Side-chain swaps in a minibinder against FlbD

The binder covers a patch of strands and adjoining loops on FlbD, a flagellar protein from Bacillales. The surface offers a few hydrophobic side chains, including a phenylalanine and an isoleucine, among charged and polar neighbors.

Target sequence: MIPVTKFNRSTVYVNATLVEQVESTPDTVITLVNGKKLIVRETVEEVLKMVEGYYRRVGLLAVQVQQNAEETDVSE

Starting binder, 88 residues: SPEKEEMMRILNVMLHLMKEPNPQTFDAMADLTQVLIDIVRNNPGIRHRRELIRLMKKLYRLLKKFNPKDAKEVLRLIREIKRIVEAQ

The predicted pose of the binder on its target:
Amino acid sequence: MIPVTKFNRSTVYVNATLVEQVESTPDTVITLVNGKKLIVRETVEEVLKMVEGYYRRVGLLAVQVQQNAEETDVSE
Amino acid sequence: SPEKEEMMRILNVMLHLMKEPNPQTFDAMADLTQVLIDIVRNNPGIRHRRELIRLMKKLYRLLKKFNPKDAKEVLRLIREIKRIVEAQ
């Protein structure tokens, strides 16, 4: 989940895997895979960094889980 | 004023969204229109507040239910609101 700030200043947590498009208008418009538009106060660069950081963390967790499973499955 | 600048930014985003009028962009613009209404209600220094709120409520009503025939009137309302805000 990544935090974004709507123009009413409320914080919304967005599932990074559902972000389809991020554009500057010059304000940032996030398009979700279901077509929903979120207009946020963060810059495009800030949103992209958060999305990238999420994917890196998810990838790191998947590698760590696989390494742990290989270590516990020593019988083979 | 910071209120004028914020309202102009919101109105310009709405004009951008009107490049693709559909149920999702109308829903997003309805949310933005509510932000505009709140700004006007909370700032007594804004001139023509009653007229702005009337126009914004009409705009909100059209945006709540996507009808492609309304796109022309939606654009007209956004542009009229923008003219009044810009003149602040």

Two binder helices face this patch. On helix 1, E6 and R9 form salt bridges with target R41 and D27 respectively, I10 rests against target F7, V13 lies over target D27 and I39, and H16 meets target E23 and T25. On helix 2, Q24 contacts target G35 and K36, T25 meets target K37, L32 covers target I39, and V35 sits against target N8.

All structures and outcomes here are computed, with each swap judged from a predicted interface and nothing measured.

1. E6→D + H16→Y. Computationally, the binder carrying this pair binds more favorably than the starting design. On helix 1, the shorter D6 keeps the salt bridge to target R41. Y16 retains histidine's hydrogen bond to target E23 and its contact with target T25, and also packs against E23. Elsewhere, binder R9 settles against target F7 and D27, and binder L17 against target K37. A closer fit along the helix may explain the gain, though neither swap can take the credit alone. Both are carried forward.

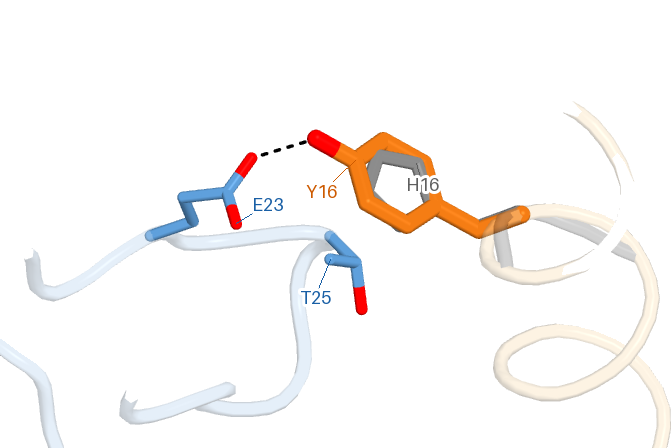
H16→Y beside target E23 and T25, with the old side chain in gray, the new one in orange and target residues in blue. The close-ups each come from a single predicted structure, whose polar contacts are dashed; the text follows the consensus of the predictions, so the two can differ.

2. V13→S + L32→I. This variant's predicted affinity sinks far below that of the best design so far. Binder V13 and L32 reach target I39 from different helices, and with both replaced the binder has no reliable placement. Serine puts a small polar group at a hydrophobic contact, while isoleucine moves a branch closer to the backbone. Either could spoil the fit around I39.

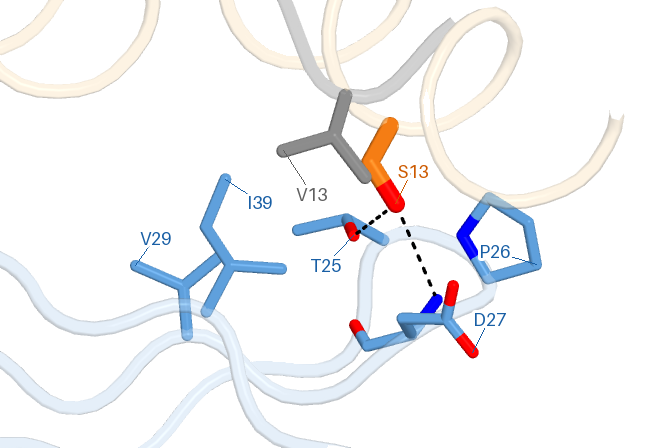
V13→S with target T25, P26, D27, V29 and I39.

3. I10→M. Binding after this swap is predicted to be stronger. Both side chains reach from helix 1 to F7 in a target loop, but methionine is unbranched and flexible, so it may adapt better to the ring. Binder D6 also gains a salt bridge to the target's R9, while binder L17 eases away from target K37. M10 joins the best design so far.

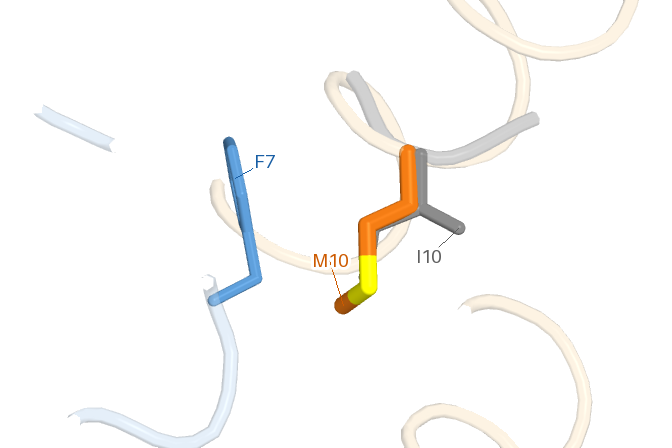
I10→M next to target F7.

4. A28→L. Carrying this swap, the binder forms a far weaker modelled interaction than the best design so far. A28, on helix 2, only grazes target K37 and I39, and the leucine variant yields no dependable bound structure. Light contact can look like an invitation to add bulk, but alanine probably sits where the helix passes too close to the target strand for a large side chain.

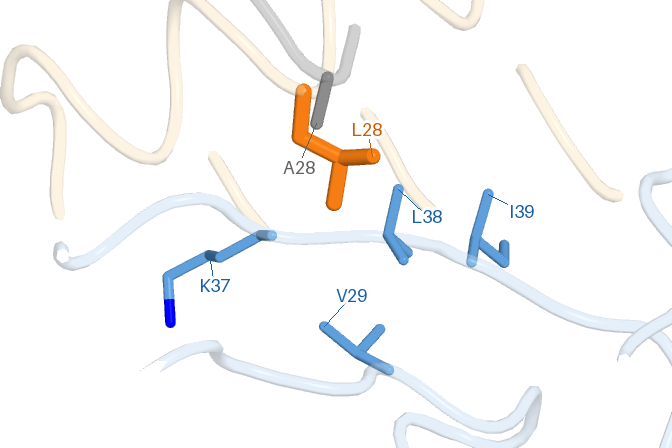
A28→L with target V29, K37, L38 and I39.

5. R9→N + L17→V. The computed verdict on this pair is strongly destabilizing for binding. Binder R9 normally lies against target F7 and D27 and pairs with the D27 charge, while binder L17 brushes target V29, K37 and I39. The variant's position on the target is uncertain. Asparagine lacks arginine's reach and charge, which is a plausible cause, but valine is shorter than leucine and less suited to a helix, so it may share the blame.

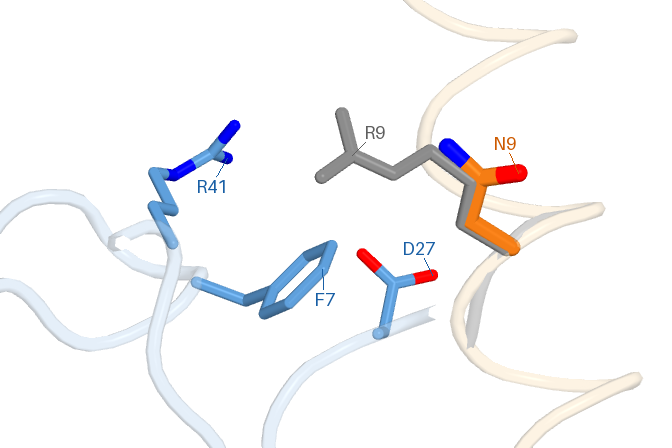
R9→N with target F7, D27 and R41, the variant being laid onto the earlier design's pose.

6. V13→R. Computationally, this binder compares very unfavorably with the best design so far. Valine fits against target D27 and I39, whereas arginine gives no trustworthy arrangement of the complex. A nearby aspartate might seem a natural partner for arginine, but the likely problem is fitting a long, charged side chain into a space that suits a compact hydrophobic one.

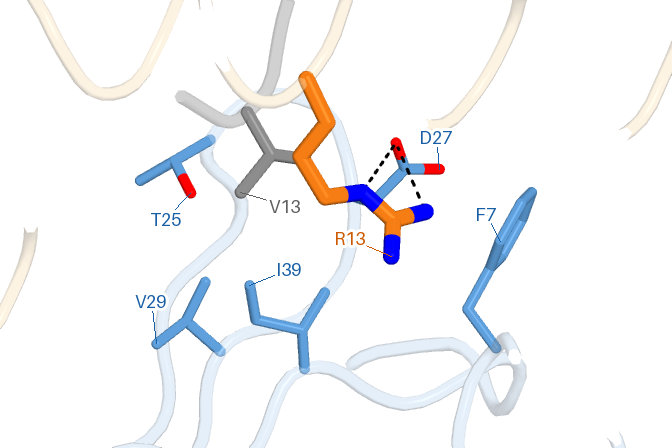
V13→R with target F7, T25, D27, V29 and I39.

7. V35→T. The variant's predicted affinity rises above that of the best design so far. Threonine keeps valine's contact with N8 in a target loop, and binder D31, a turn away on helix 2, gains a salt bridge to target K6. Exchanging a methyl for a hydroxyl preserves the shape and may suit this polar surface better, although no hydrogen bond from T35 to the target appears. The swap is kept alongside D6, M10 and Y16.

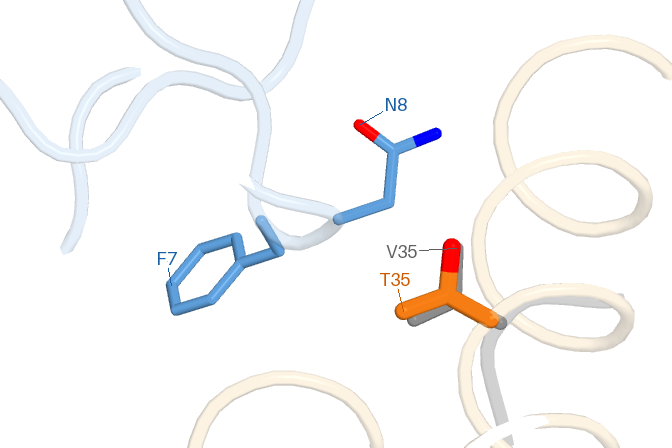
V35→T beside target F7 and N8.

8. Q24→S. Binding after this swap is expected to be about the same. Glutamine on helix 2 rests against target G35, while serine makes a hydrogen bond to that residue's backbone. One modest interaction seems to replace another, so a new hydrogen bond need not be a net gain. The best design so far keeps Q24.

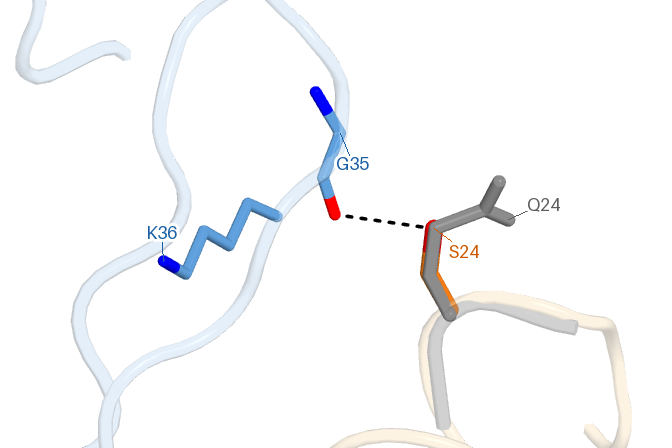
Q24→S near target G35 and K36.

9. L17→Y. With this swap, the binder's predicted interaction is much weaker than that of the best design so far. Leucine on helix 1 only skims target K37 and I39, while tyrosine presses against target V29 and K37. Meanwhile binder V13 loses target I39, and binder Y16 loses both its hydrogen bond and its packing with target E23. The larger ring appears to make its own contacts at its neighbors' expense.

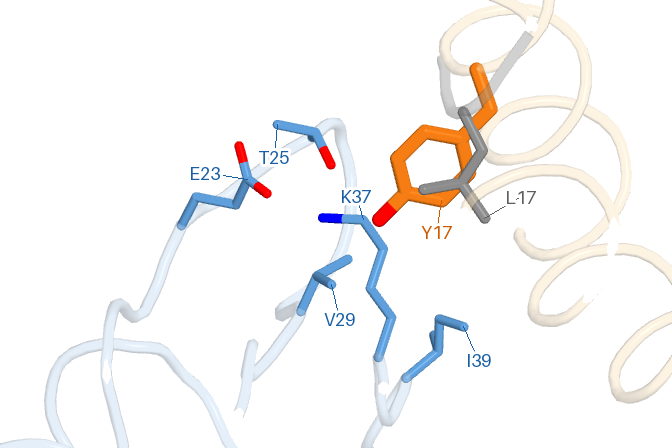
L17→Y with target E23, T25, V29, K37 and I39.

10. Y16→N + T35→I. The prediction for this pair is a large loss of binding stability. N16 still touches target T25 but no longer engages target E23. I35 keeps target N8 and adds target F7, yet the salt bridge from binder D31 to target K6 disappears. That bridge is also absent with valine at binder position 35, which hints that threonine helps it form. Both helices lose contacts, so the cost cannot be assigned to one swap.

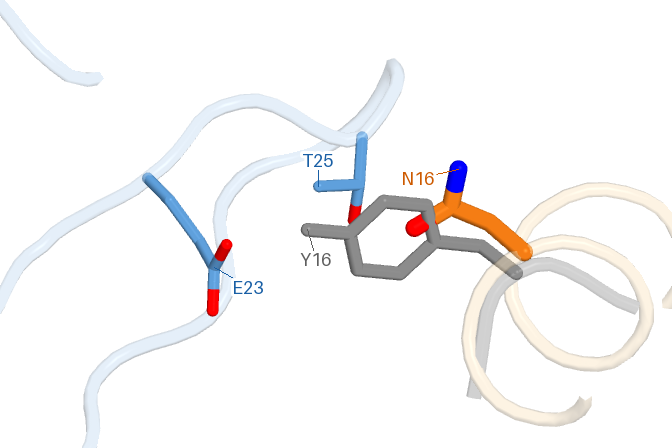
Y16→N beside target E23 and T25.

11. A28→Y. In the computed comparison, this binder does far worse than the best design so far. Alanine's slight contact with target K37 and I39 gives way to a complex with no well-defined geometry. Leucine behaves the same way here, so with an aliphatic and an aromatic replacement both faring badly, size is the simplest explanation.

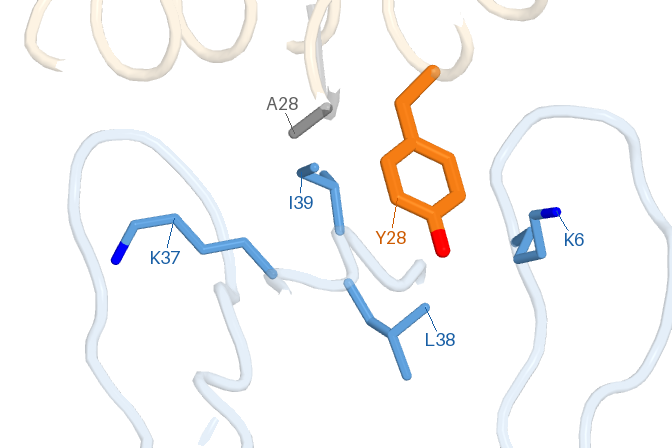
A28→Y with target K6, K37, L38 and I39.

12. M10→F. This variant's modelled affinity falls far below that of the best design so far. Methionine lies against target F7, and although phenylalanine could in principle stack with that ring, no convincing binding mode emerges. The position probably needs a hydrophobic side chain that can bend to fit, and a broad, rigid ring may be harder to accommodate than either methionine or isoleucine.

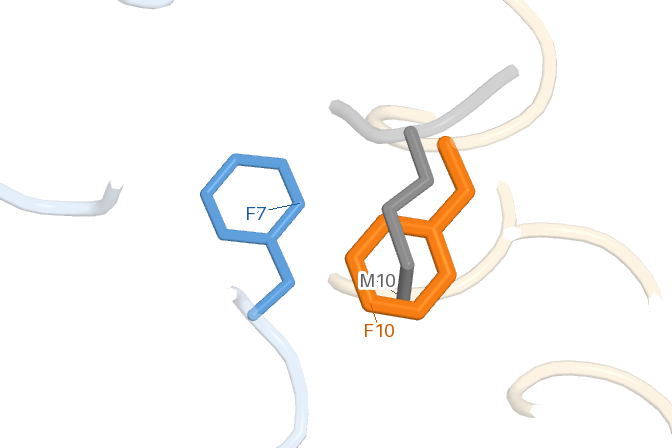
M10→F next to target F7.

13. T35→K. Binding after this swap is predicted to be much weaker. Threonine sits against target N8, but the lysine variant cannot be placed with confidence, so there are no new contacts to interpret. One possibility is that a long, positive side chain is repelled by target K6 or competes with it for binder D31.

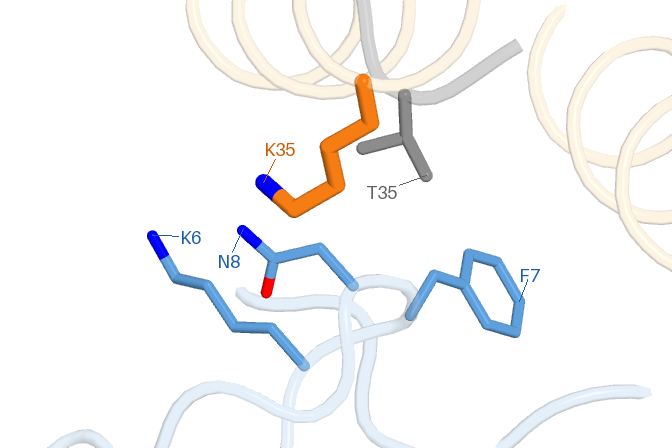
T35→K with target K6, F7 and N8.

14. M10→E + L32→A. Carrying both swaps, the binder is expected to hold the target far more weakly than the best design so far does. E10 keeps contact with target F7 and reaches target I39, but brings its negative charge near target D27. A32 only brushes target F7 and I39, where leucine packs against I39. Helix 1 also rearranges its contacts: binder D6 meets target F7, binder R9 leaves it, and binder N12 and V13 meet target P26. Charge repulsion and lost hydrophobic packing are both plausible causes.

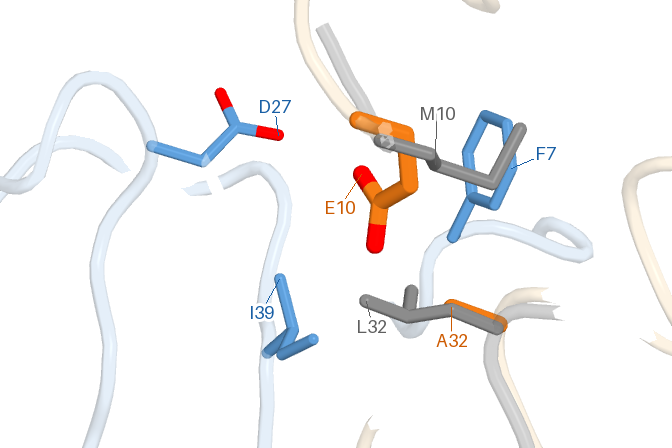
M10→E + L32→A with target F7, D27 and I39.

15. D6→N + L17→F. The modelled verdict is that this pair greatly destabilizes binding. Neutral N6 gives up the salt bridges to target R9 and R41, and only grazes target F7 and R41. F17 makes fuller contact than leucine, against target V29, K37 and I39, and binder T35 picks up target F7. The lost charge may be responsible, but the tyrosine result makes a ring at binder position 17 suspect too.

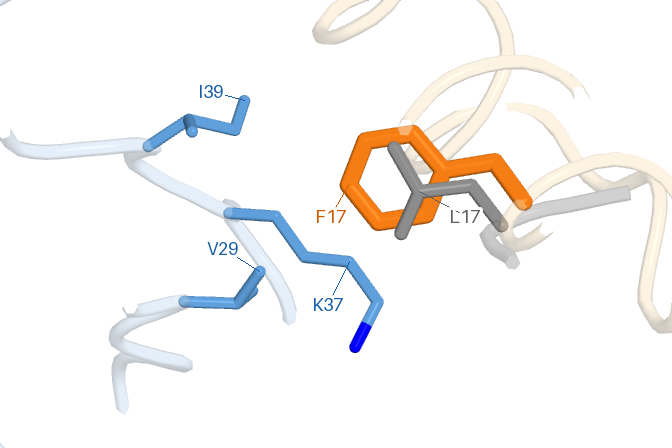
L17→F with target V29, K37 and I39.

16. V13→A. Computationally, this variant binds less favorably than the best design so far. Alanine loses valine's packing against target D27 and hardly reaches target I39, while binder L17 now lies against I39. The drop is milder than with arginine here, perhaps because a small nonpolar side chain leaves a gap that a neighbor can partly cover.

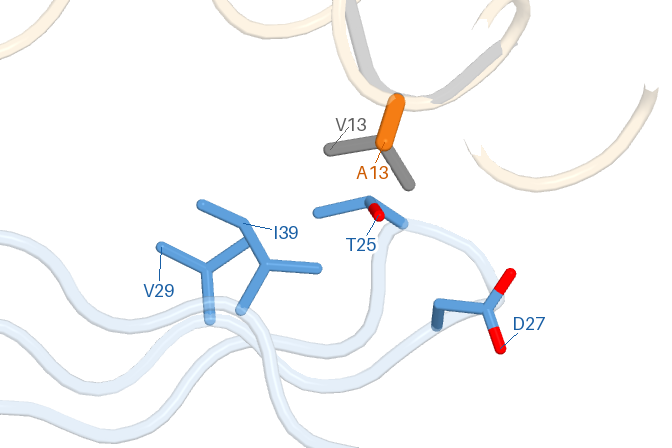
V13→A with target T25, D27, V29 and I39.

17. Y16→F. The variant's predicted affinity stays roughly level with that of the best design so far. Phenylalanine keeps the packing against target E23 and T25 but has no hydroxyl for the hydrogen bond to E23. Since that group is the only difference, the ring probably supplies most of what this position contributes. Y16 is retained.

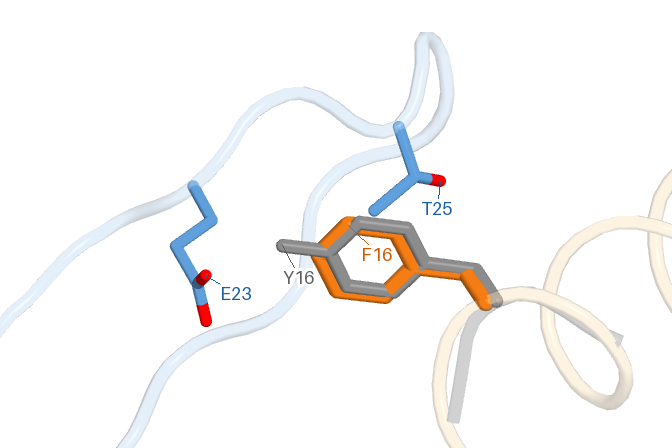
Y16→F beside target E23 and T25.

The best design overall is variant 7, which carries E6→D + I10→M + H16→Y + V35→T. It has a confidently modelled interface and is predicted to bind far better than the starting design.

Final sequence: SPEKEDMMRMLNVMLYLMKEPNPQTFDAMADLTQTLIDIVRNNPGIRHRRELIRLMKKLYRLLKKFNPKDAKEVLRLIREIKRIVEAQ

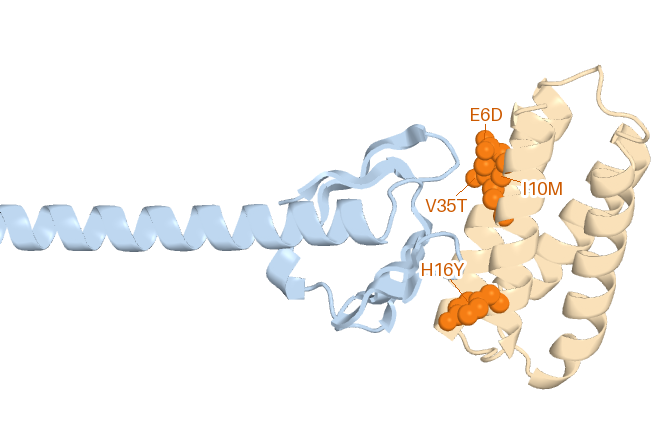
The whole final complex, with the target in pale blue, the binder in pale orange and the side chains that differ from the start as orange spheres.

So what does FlbD want from a binder? The predictions favor closely fitted hydrophobic side chains over target F7 and I39: flexible methionine at binder position 10, compact valine at 13 and probably leucine at 32, though that residue is only changed in pairs. At binder position 16 they favor an aromatic ring against target E23 and T25, with the hydroxyl optional.

Around that center, the favored design matches the target's charges. Binder D6 pairs with target R9 and R41, binder R9 with target D27, and binder D31 with target K6, although no variant isolates the worth of these bridges. Small, polar threonine is preferred at binder position 35 beside target N8, and position 24 accepts glutamine or serine.

On the binder, the predictions argue against bulk at 28, an aromatic ring at 10 or 17, a long positive side chain at 13 or 35, and shrinking V13. With less certainty, they also discourage an acid at 10 and removing the charge at 6 or 9. Even though L17 and A28 make only light contact with the target, the predictions favor leaving both as they are.